# Reading a Nanobody's Grip on an MmcQ-like Protein

Let's start with a histidine. It sits on a helix of our target, an MmcQ-like protein from *Leuconostoc*, surrounded by greasy side chains, lysines and acids. Our binder, a nanobody, lays its longest loop, CDR3, across it, while CDR1 and CDR2 reach the neighboring helix.

One caution: the structures here are computed, and the effect of each sequence change is inferred from how a structure prediction model scores the interface; nothing is measured.

The target: MVNQTVTKRIKHFQDFGNSLAHAKAYFRDDWKIIYFDLSGKMFGLLSPTASETSIITLKGDPESNVALREIYSDITAGYYANKKHWNTIKLSTSELSDQEIEKMITHSYKLVYENLPLYVRKAFAASD

The starting nanobody: QVQLVESGGGLVQAGGSLRLSCAASRRTVTYFPMAWFRQAPGKEREFVAKISRSGDSTTYGDSVKGRFTISRDNAEYLVYLQMDSLKPEDTAVYYCAASISTRITGDEEDYVYWGQGTQVTVSS

In silico complex, binder last:
């Protein structure tokens, strides 16, 4: 049951990452992880295989990240990145819905988008 | 699961005042930026007001600016909407919402947690 839920979540969140405009979510062989990419910038990391330790790591505002860790026991500071700006979510969580995690993926994407160089953001807006 | 609950709605005559309150099932939700939206019958949901986590930054929709005040009480873990000089056009279901991002807008897609709404009816 837990492994099936996590397996479905891995595929679902990878597909969700790929659905975001100008974004790609692909396996990075050098890191052994699914990498969420926007114009060469990371907006997430996703475990490629299902286990009790499978995770998704997402960017957030530092204040919001602290608040989320106080609300959810399944959220911890980001392991692979600057702990201030990144949170890690246990994929076997029953505390968060898929819809809540999708909104967190979208918020991570938006944070990275806002920090792209202006000419990149203008090019993306013109092609949307 | 985080839940938001609005209260303080009701029937009031034009020119009157109401104070709406928003509480969260988890107290730490007050660490999030918060907003009020409203939806009148047959209309799309519209932005009313938003407030930063600290309470230092507030923004209002044009139709309510100068009449409505959003505030927060960190000691009681509550967010308020003080509505003064009410007009029949203010009749709507009022929703509170919370985001997980400090860069929120008047766009309802920015908000993760929503209340069920409270009815405000302003009679002439």
């Amino acid at each position: 049951m837990v492994n099936q839920t996590v397996t479905k979540r891995i595929k679902h969140f990878q597909d969700f990452g790929n659905s975001l405009a100008h974004a790609k979510a692909y396996f990075r062989d050098d890191w052994k992880i699914i990498y969420f990419d926007l114009s060469g910038k990371m907006f997430g990391l996703l475990s490629p295989t299902a286990s009790e330790t499978s995770i998704i790591t997402l960017k957030g505002d530092p204040e919001s990240n602290v608040a989320l860790r106080e609300i959810y026991s399944d959220i911890t500071a980001g392991y692979y990145a600057n702990k201030k700006h990144w949170n890690t979510i246990k994929l076997s969580t029953s505390e968060l819905s898929d819809q809540e995690i999708e909104k967190m993926i979208t918020h991570s994407y938006k944070l990275v988008y806002e920090n792209l160089p202006l000419y990149v953001r203008k090019a993306f807006a013109a092609s949307d | 699961q985080v839940q938001l609950v609005e209260s303080g709605g009701g029937l009031v005559q034009a020119g009157g005042s109401l104070r709406l309150s928003c509480a969260a099932s988890r107290r730490t939700v007050t660490y999030f930026p918060m907003a009020w939206f409203r939806q009148a019958p047959g209309k799309e949901r519209e932005f009313v007001a938003k407030i930063s986590r600290s309470g230092d930054s507030t923004t209002y929709g044009d139709s309510v600016k100068g009449r409505f005040t959003i505030s927060r009480d960190n000691a009681e873990y509550l967010v308020y909407l003080q509505m003064d000089s009410l007009k029949p056009e203010d009749t709507a279901v009022y929703y509170c919402a919370a985001s997980i991002s400090t860069r929120i807008t008047g766009d309802e897609e920015d908000y993760v947690y929503w209340g069920q709404g409270t009815q405000v009816t302003v009679s002439s």

Residues are numbered sequentially along each chain. That histidine is target His107. Each candidate is compared with the parent sequence, meaning the best design so far.

## CDR3 over His107

The first candidate carries one mutation, Ser99Tyr, early in CDR3. In the parent sequence, Ser99 makes only slight contact with target His107. With Ser99Tyr, the binder is expected to bind much less tightly. The model no longer places Tyr99 with confidence. A likely reason is size: a small residue becomes a bulky aromatic one where there may be little room.

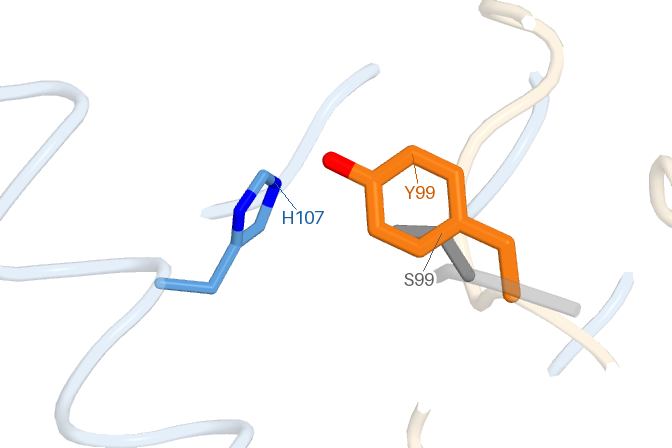
Close-up of Ser99Tyr with target His107; the old side chain is gray, the new one orange and the target blue. The close-ups each come from a single predicted structure, whose polar contacts are dashed; the text goes by what most predictions agree on, which may be fewer bonds.

The next candidate is Arg53His/Ile100Trp. Arg53, in CDR2, packs against target Glu63. Ile100, in CDR3, packs on target Leu68, Met104 and His107, and its backbone hydrogen-bonds to Ser64. As a variant of the parent sequence, this pair is predicted to be an equally effective binder. Trp100 keeps the Ile100 contacts and adds target Glu100 and Lys103, but His53 only grazes Glu63, and binder Asp110 loses a backbone hydrogen bond to His107. Gains and losses may offset each other. The parent sequence stays.

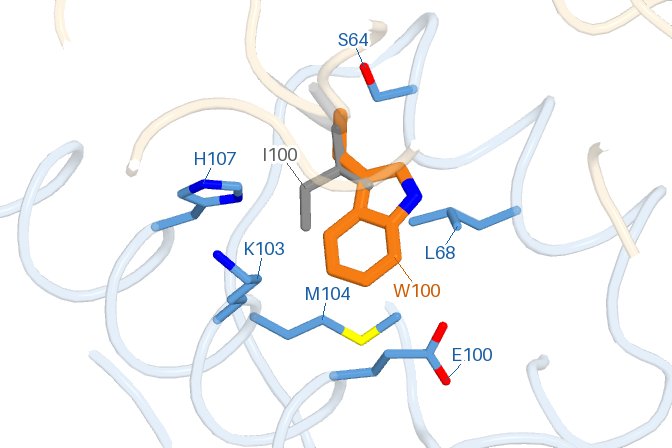
Close-up of Ile100Trp with target Ser64, Leu68, Glu100, Lys103, Met104 and His107.

Now Phe32Val/Ser101Arg. Phe32, in CDR1, packs on target Ala67, Leu68 and Ile71; Ser101, in CDR3, hydrogen-bonds to Asp61 and packs on His107. In simulations of the complex, this variant binds far less favorably than the parent sequence. Neither new side chain settles into a confident position. Valine is smaller than phenylalanine and lacks its ring, so lost nonpolar contact may contribute, though the pair cannot be separated.

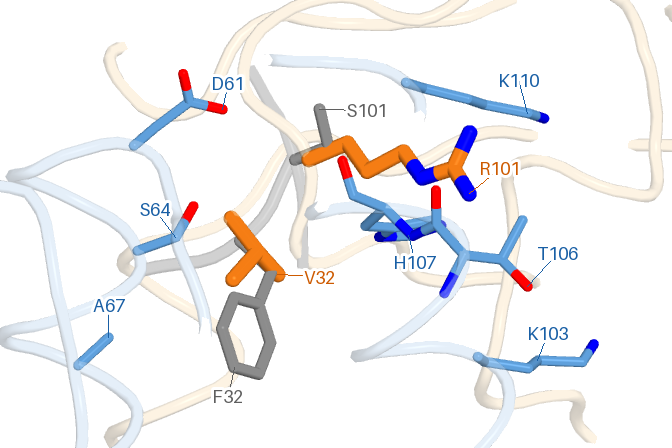
Close-up of Phe32Val/Ser101Arg, laid onto the earlier design's pose, with target Asp61, Ser64, Ala67, Lys103, Thr106, His107 and Lys110.

Tryptophan returns in Ile100Trp/Thr102Ser. We know the contacts of Ile100; Thr102, two residues along, packs on target Asp61 and hydrogen-bonds to it through both backbone and side chain. Taken together, these mutations appear to favor binding, a plain predicted gain. Trp100 again reaches Glu100 and Lys103 while holding Leu68, Met104 and the Ser64 hydrogen bond, though it no longer packs on His107. Ser102 keeps both hydrogen bonds to Asp61. The broader aromatic surface may help, but the pair shares the credit. Trp100 and Ser102 join the parent sequence.

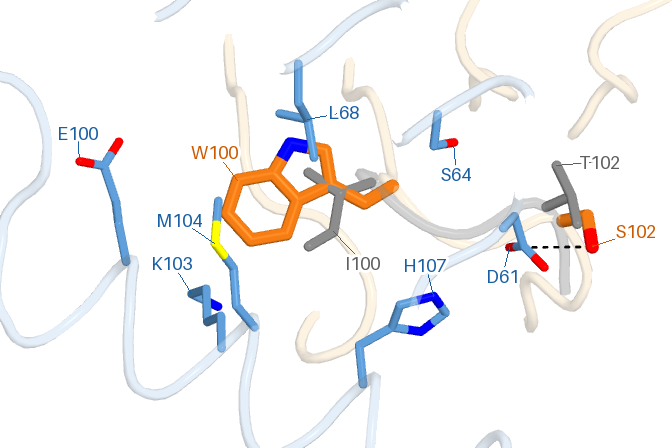
Close-up of Ile100Trp/Thr102Ser with target Asp61, Ser64, Leu68, Glu100, Lys103, Met104 and His107.

## The CDR3 stem and its charged neighbors

Next comes Ser102Thr/Val112Ile. Ser102 holds Asp61 as just described; Val112, near the end of CDR3, lightly touches target Lys103. Against the parent sequence, this variant loses on predicted affinity. Yet Thr102 keeps both hydrogen bonds, Ile112 packs more firmly on Lys103, and binder Arg103 gains a salt bridge to Asp61. Phe32 loses Ser64 and Trp100 loses Glu100, but the contacts as a whole don't explain the drop.

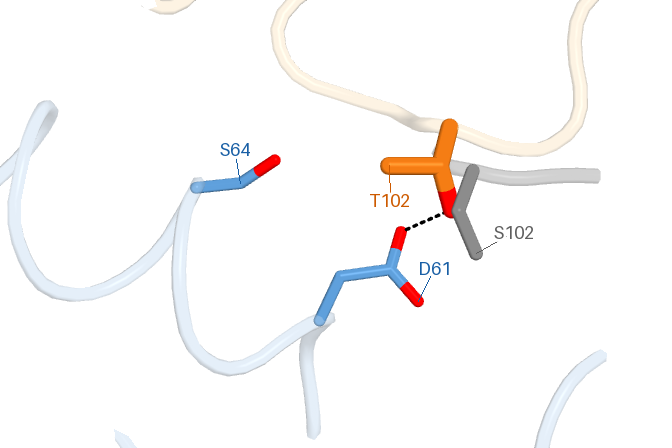
Close-up of Ser102Thr with target Asp61 and Ser64.

The same stretch gives us Asp110Asn/Val112Arg. Binder Asp110 forms a salt bridge with target Lys110, and Val112 still touches Lys103 lightly. With both mutations installed, the binder is predicted to prove a far inferior one. The model loses confidence in both positions. Charge offers a plausible reason: asparagine cannot form the salt bridge, and arginine brings a positive charge toward a lysine.

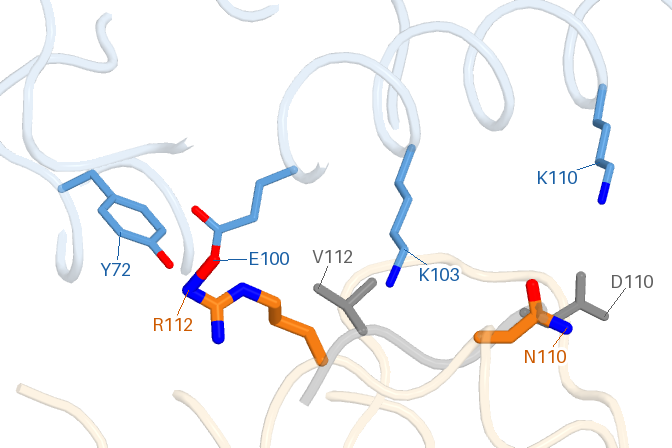
Close-up of Asp110Asn/Val112Arg with target Tyr72, Glu100, Lys103 and Lys110.

Then Arg53Leu/Trp100Ile. In the current parent sequence, Arg53 packs on Glu63 and hydrogen-bonds to Ser64; Trp100 covers Leu68, Glu100, Lys103 and Met104. With this pair, the binder is expected to bind much less tightly. Leu53 barely meets Glu63 and loses the hydrogen bond. Ile100 regains His107 but gives up Glu100 and Lys103. Less polar contact at 53 and less surface at 100 may both matter.

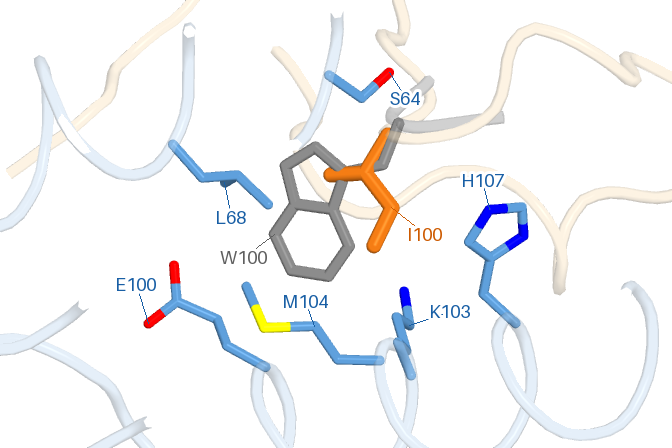
Close-up of Trp100Ile with target Ser64, Leu68, Glu100, Lys103, Met104 and His107.

## CDR1 along the neighboring helix

Four mutations arrive together: Thr28Tyr/Ser101Leu/Ser102Asp/Tyr113Phe. Thr28, in CDR1, packs on target Glu70. Ser101 lightly touches Asp61 and His107, Ser102 hydrogen-bonds to Asp61, and Tyr113, at the end of CDR3, hydrogen-bonds to target Tyr72. As a variant of the parent sequence, this is predicted to be a much weaker binder. None of the four new residues is placed confidently. Asp102 would put a negative charge near target Asp61, and Phe113 lacks the hydroxyl of tyrosine; either could hurt.

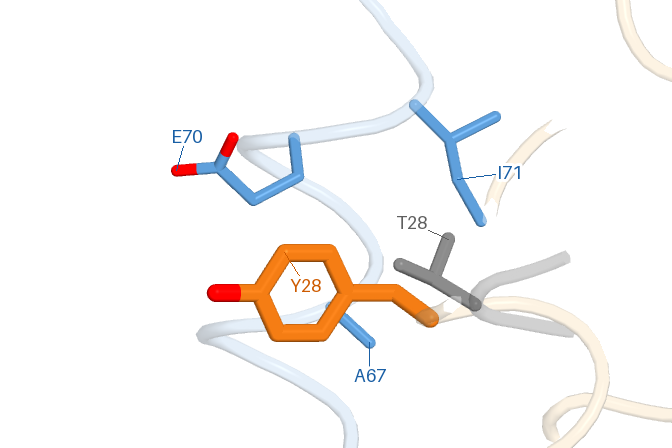
Close-up of Thr28Tyr with target Ala67, Glu70 and Ile71.

Arg26Tyr/Ser101Arg follows. Arg26, at the start of CDR1, packs on target Ile71, and its side chain hydrogen-bonds to the backbone of Glu70 and Ile71. Ser101 still makes light contact. In simulations of the complex, this variant binds about as favorably as the parent sequence. Tyr26 keeps the Ile71 packing without the hydrogen bonds, while Arg101 forms a salt bridge with target Glu114. Elsewhere, Tyr111 and Tyr113 lose their hydrogen bonds to Lys103 and Tyr72. The new charge pairing may compensate; the parent sequence stands.

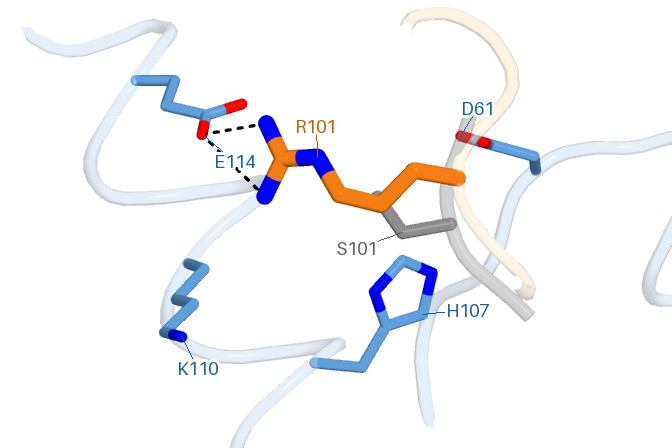
Close-up of Ser101Arg with target Asp61, His107, Lys110 and Glu114.

Staying in this region, we try Arg26Ile/Thr28Gln/Val29Ile/Arg53His. Arg26, Thr28 and Arg53 have the contacts already described, and Val29 lightly touches Ile71. Taken together, these mutations appear to favor binding, again a plain predicted gain. Ile26 retains the Ile71 packing. Gln28 now packs on Ala67, Glu70 and Ile71 and hydrogen-bonds to Glu70, which suits a longer polar side chain. Ile29 and His53 make no steady contact. We can't assign the gain to any one mutation, but all four are carried forward.

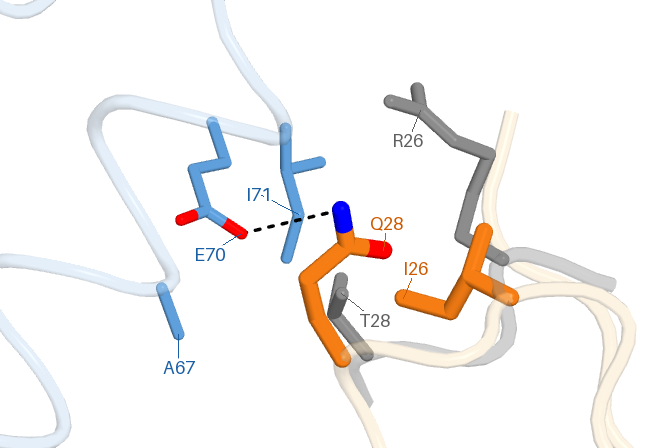
Close-up of Arg26Ile/Thr28Gln with target Ala67, Glu70 and Ile71.

Another four: Gln28Phe/Tyr31His/Trp100Leu/Glu109Tyr. Gln28 has its new contacts; Tyr31, in CDR1, packs on target Glu63 and Ala67. Trp100 spans Leu68, Leu96, Glu100 and Met104, and Glu109, in CDR3, lightly touches Lys103. Against the parent sequence, this variant loses heavily on predicted affinity. All four replacements lack a confident position. Losing the broad tryptophan surface and the negative charge near Lys103 could each contribute.

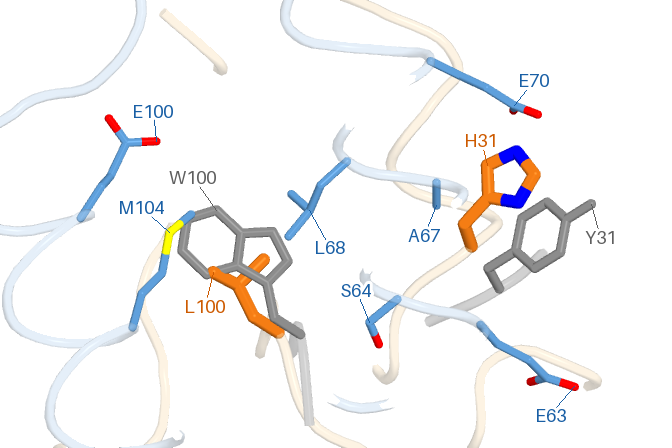
Close-up of Tyr31His/Trp100Leu with target Glu63, Ser64, Ala67, Leu68, Glu70, Glu100 and Met104.

## Around Asp61, Glu63 and Ser64

Here is a single mutation, Ser102His. Ser102 hydrogen-bonds to Asp61 through backbone and side chain. With His102 installed, the binder is predicted to prove a superior one, by a plain margin. The backbone bond remains, and His102 packs on Asp61 and Glu63 and hydrogen-bonds to Ser64. Trp100 also picks up target Tyr72. A larger side chain that is still polar probably suits this mixed surface. His102 joins the parent sequence.

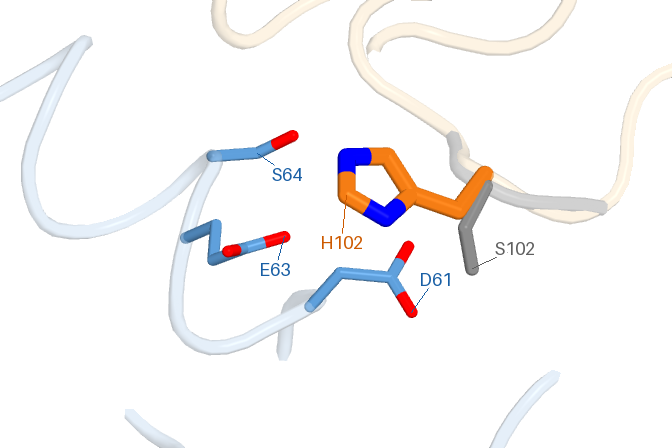
Close-up of Ser102His with target Asp61, Glu63 and Ser64.

Another single mutation, Phe32Lys, returns us to CDR1, where Phe32 packs on Ser64, Ala67 and Ile71. With Phe32Lys, the binder is expected to bind much less tightly. Lys32 has no confident placement. The likely reason is polarity: a charged, flexible chain replaces an aromatic ring against largely nonpolar neighbors.

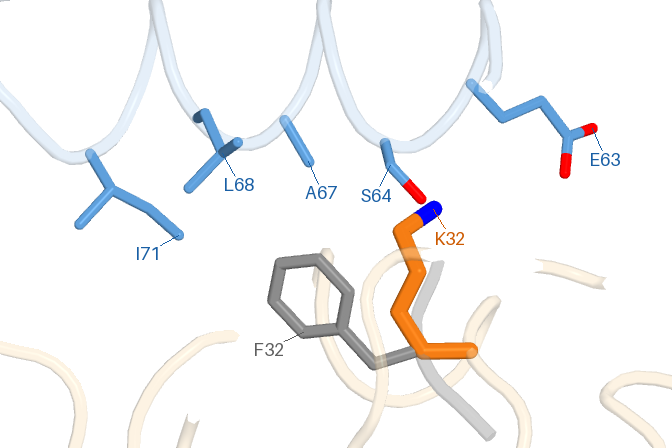
Close-up of Phe32Lys with target Glu63, Ser64, Ala67, Leu68 and Ile71.

Ile26Tyr/Tyr31Leu/Trp100Tyr/His102Arg is next. Ile26 packs on Ile71, Tyr31 on Glu63 and Ala67, and Trp100 and His102 hold the contacts we've just seen. As a variant of the parent sequence, this is predicted to be a much weaker binder. No replacement is placed confidently. Tyrosine offers less aromatic surface than tryptophan, which may matter; Arg102 near two acids sounds favorable, so charge alone doesn't explain the result.

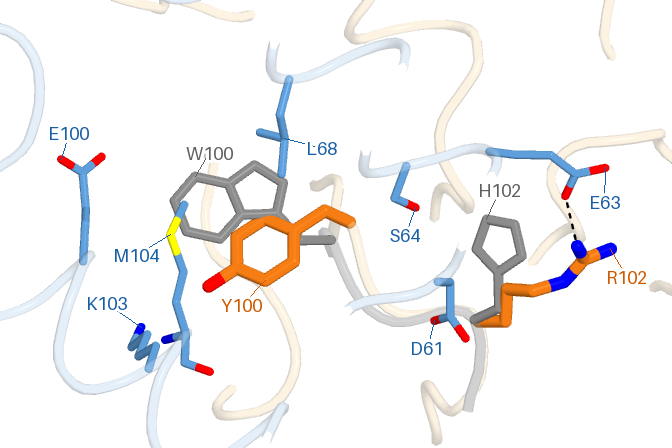
Close-up of Trp100Tyr/His102Arg with target Asp61, Glu63, Ser64, Leu68, Glu100, Lys103 and Met104.

## The outer contacts

Now Tyr31Ser/Ser101Lys/Asp110Ser/Tyr113His. Tyr31 keeps its packing on Glu63 and Ala67, Ser101 packs on and hydrogen-bonds to His107, Asp110 pairs with Lys110, and Tyr113 hydrogen-bonds to Tyr72. In simulations of the complex, this variant binds far less favorably than the parent sequence. All four new positions are uncertain. Serine at 110 cannot supply the negative charge facing Lys110, one plausible contributor among several.

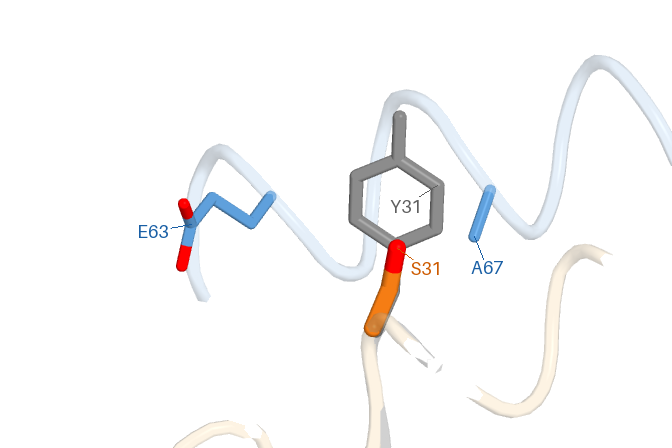
Close-up of Tyr31Ser, laid onto the earlier design's pose, with target Glu63 and Ala67.

Tyr31Ser reappears in Tyr31Ser/Arg103Val. Binder Arg103 forms salt bridges with target Asp61 and Glu114 and packs on Leu111. Taken together, these mutations appear to be about neutral for predicted binding. Ser31 makes only light contact, and Val103 keeps Leu111 but loses both salt bridges. The contacts don't explain why so little changes. The parent sequence stays.

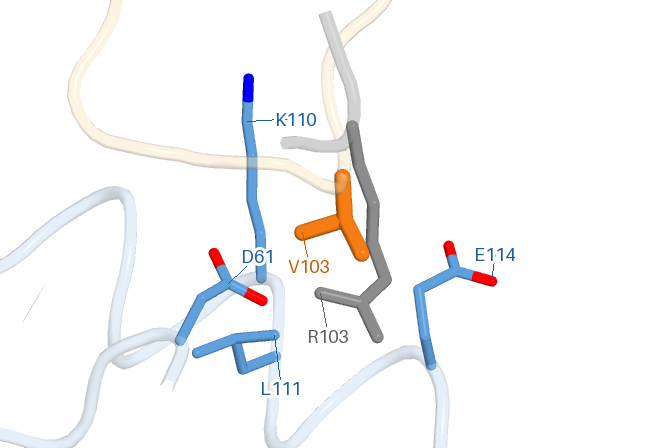
Close-up of Arg103Val with target Asp61, Lys110, Leu111 and Glu114.

## The assembled interface

The overall best is therefore the parent sequence that gained Ser102His. It carries Arg26Ile, Thr28Gln, Val29Ile, Arg53His, Ile100Trp and Thr102His relative to the start, and its predicted binding is far better.

The final nanobody: QVQLVESGGGLVQAGGSLRLSCAASIRQITYFPMAWFRQAPGKEREFVAKISHSGDSTTYGDSVKGRFTISRDNAEYLVYLQMDSLKPEDTAVYYCAASWSHRITGDEEDYVYWGQGTQVTVSS

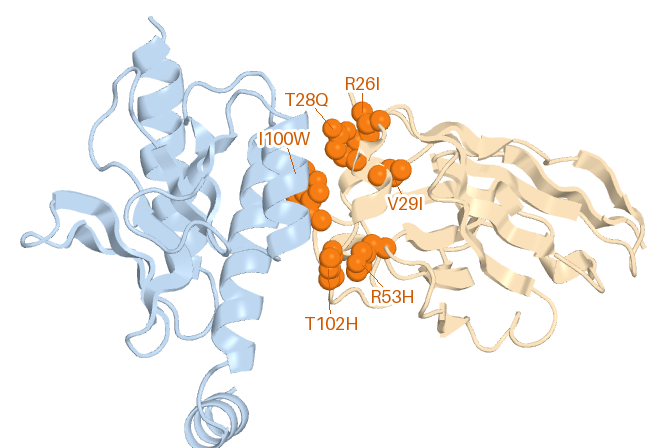
The whole final complex, with the target pale blue, the binder pale orange and the side chains that differ from the start shown as orange spheres.

## What this target wants from a binder

The predictions favor a broad aromatic at binder position 100, against Leu68 and Met104. Tryptophan features in a gain, while isoleucine, leucine and tyrosine replace it only in losing combinations. They also favor Phe32 against Ala67 and Ile71; lysine there fails on its own.

At 102, histidine is the clearest gain, contacting Asp61, Glu63 and Ser64. Aspartate and arginine appear there only in losing groups. Position 99 seems to want a small residue, since tyrosine alone is costly.

Asp110 is worth keeping opposite target Lys110, and Tyr113 near Tyr72, though their replacements were never tested alone. Gln28 looks useful beside Glu70, with the same doubt. Position 26 seems tolerant, provided Ile71 stays covered, and the salt bridges of Arg103 may be dispensable.

What to avoid, then, is bulk at 99, a charge in place of Phe32, and, more tentatively, a positive charge at 112 near Lys103.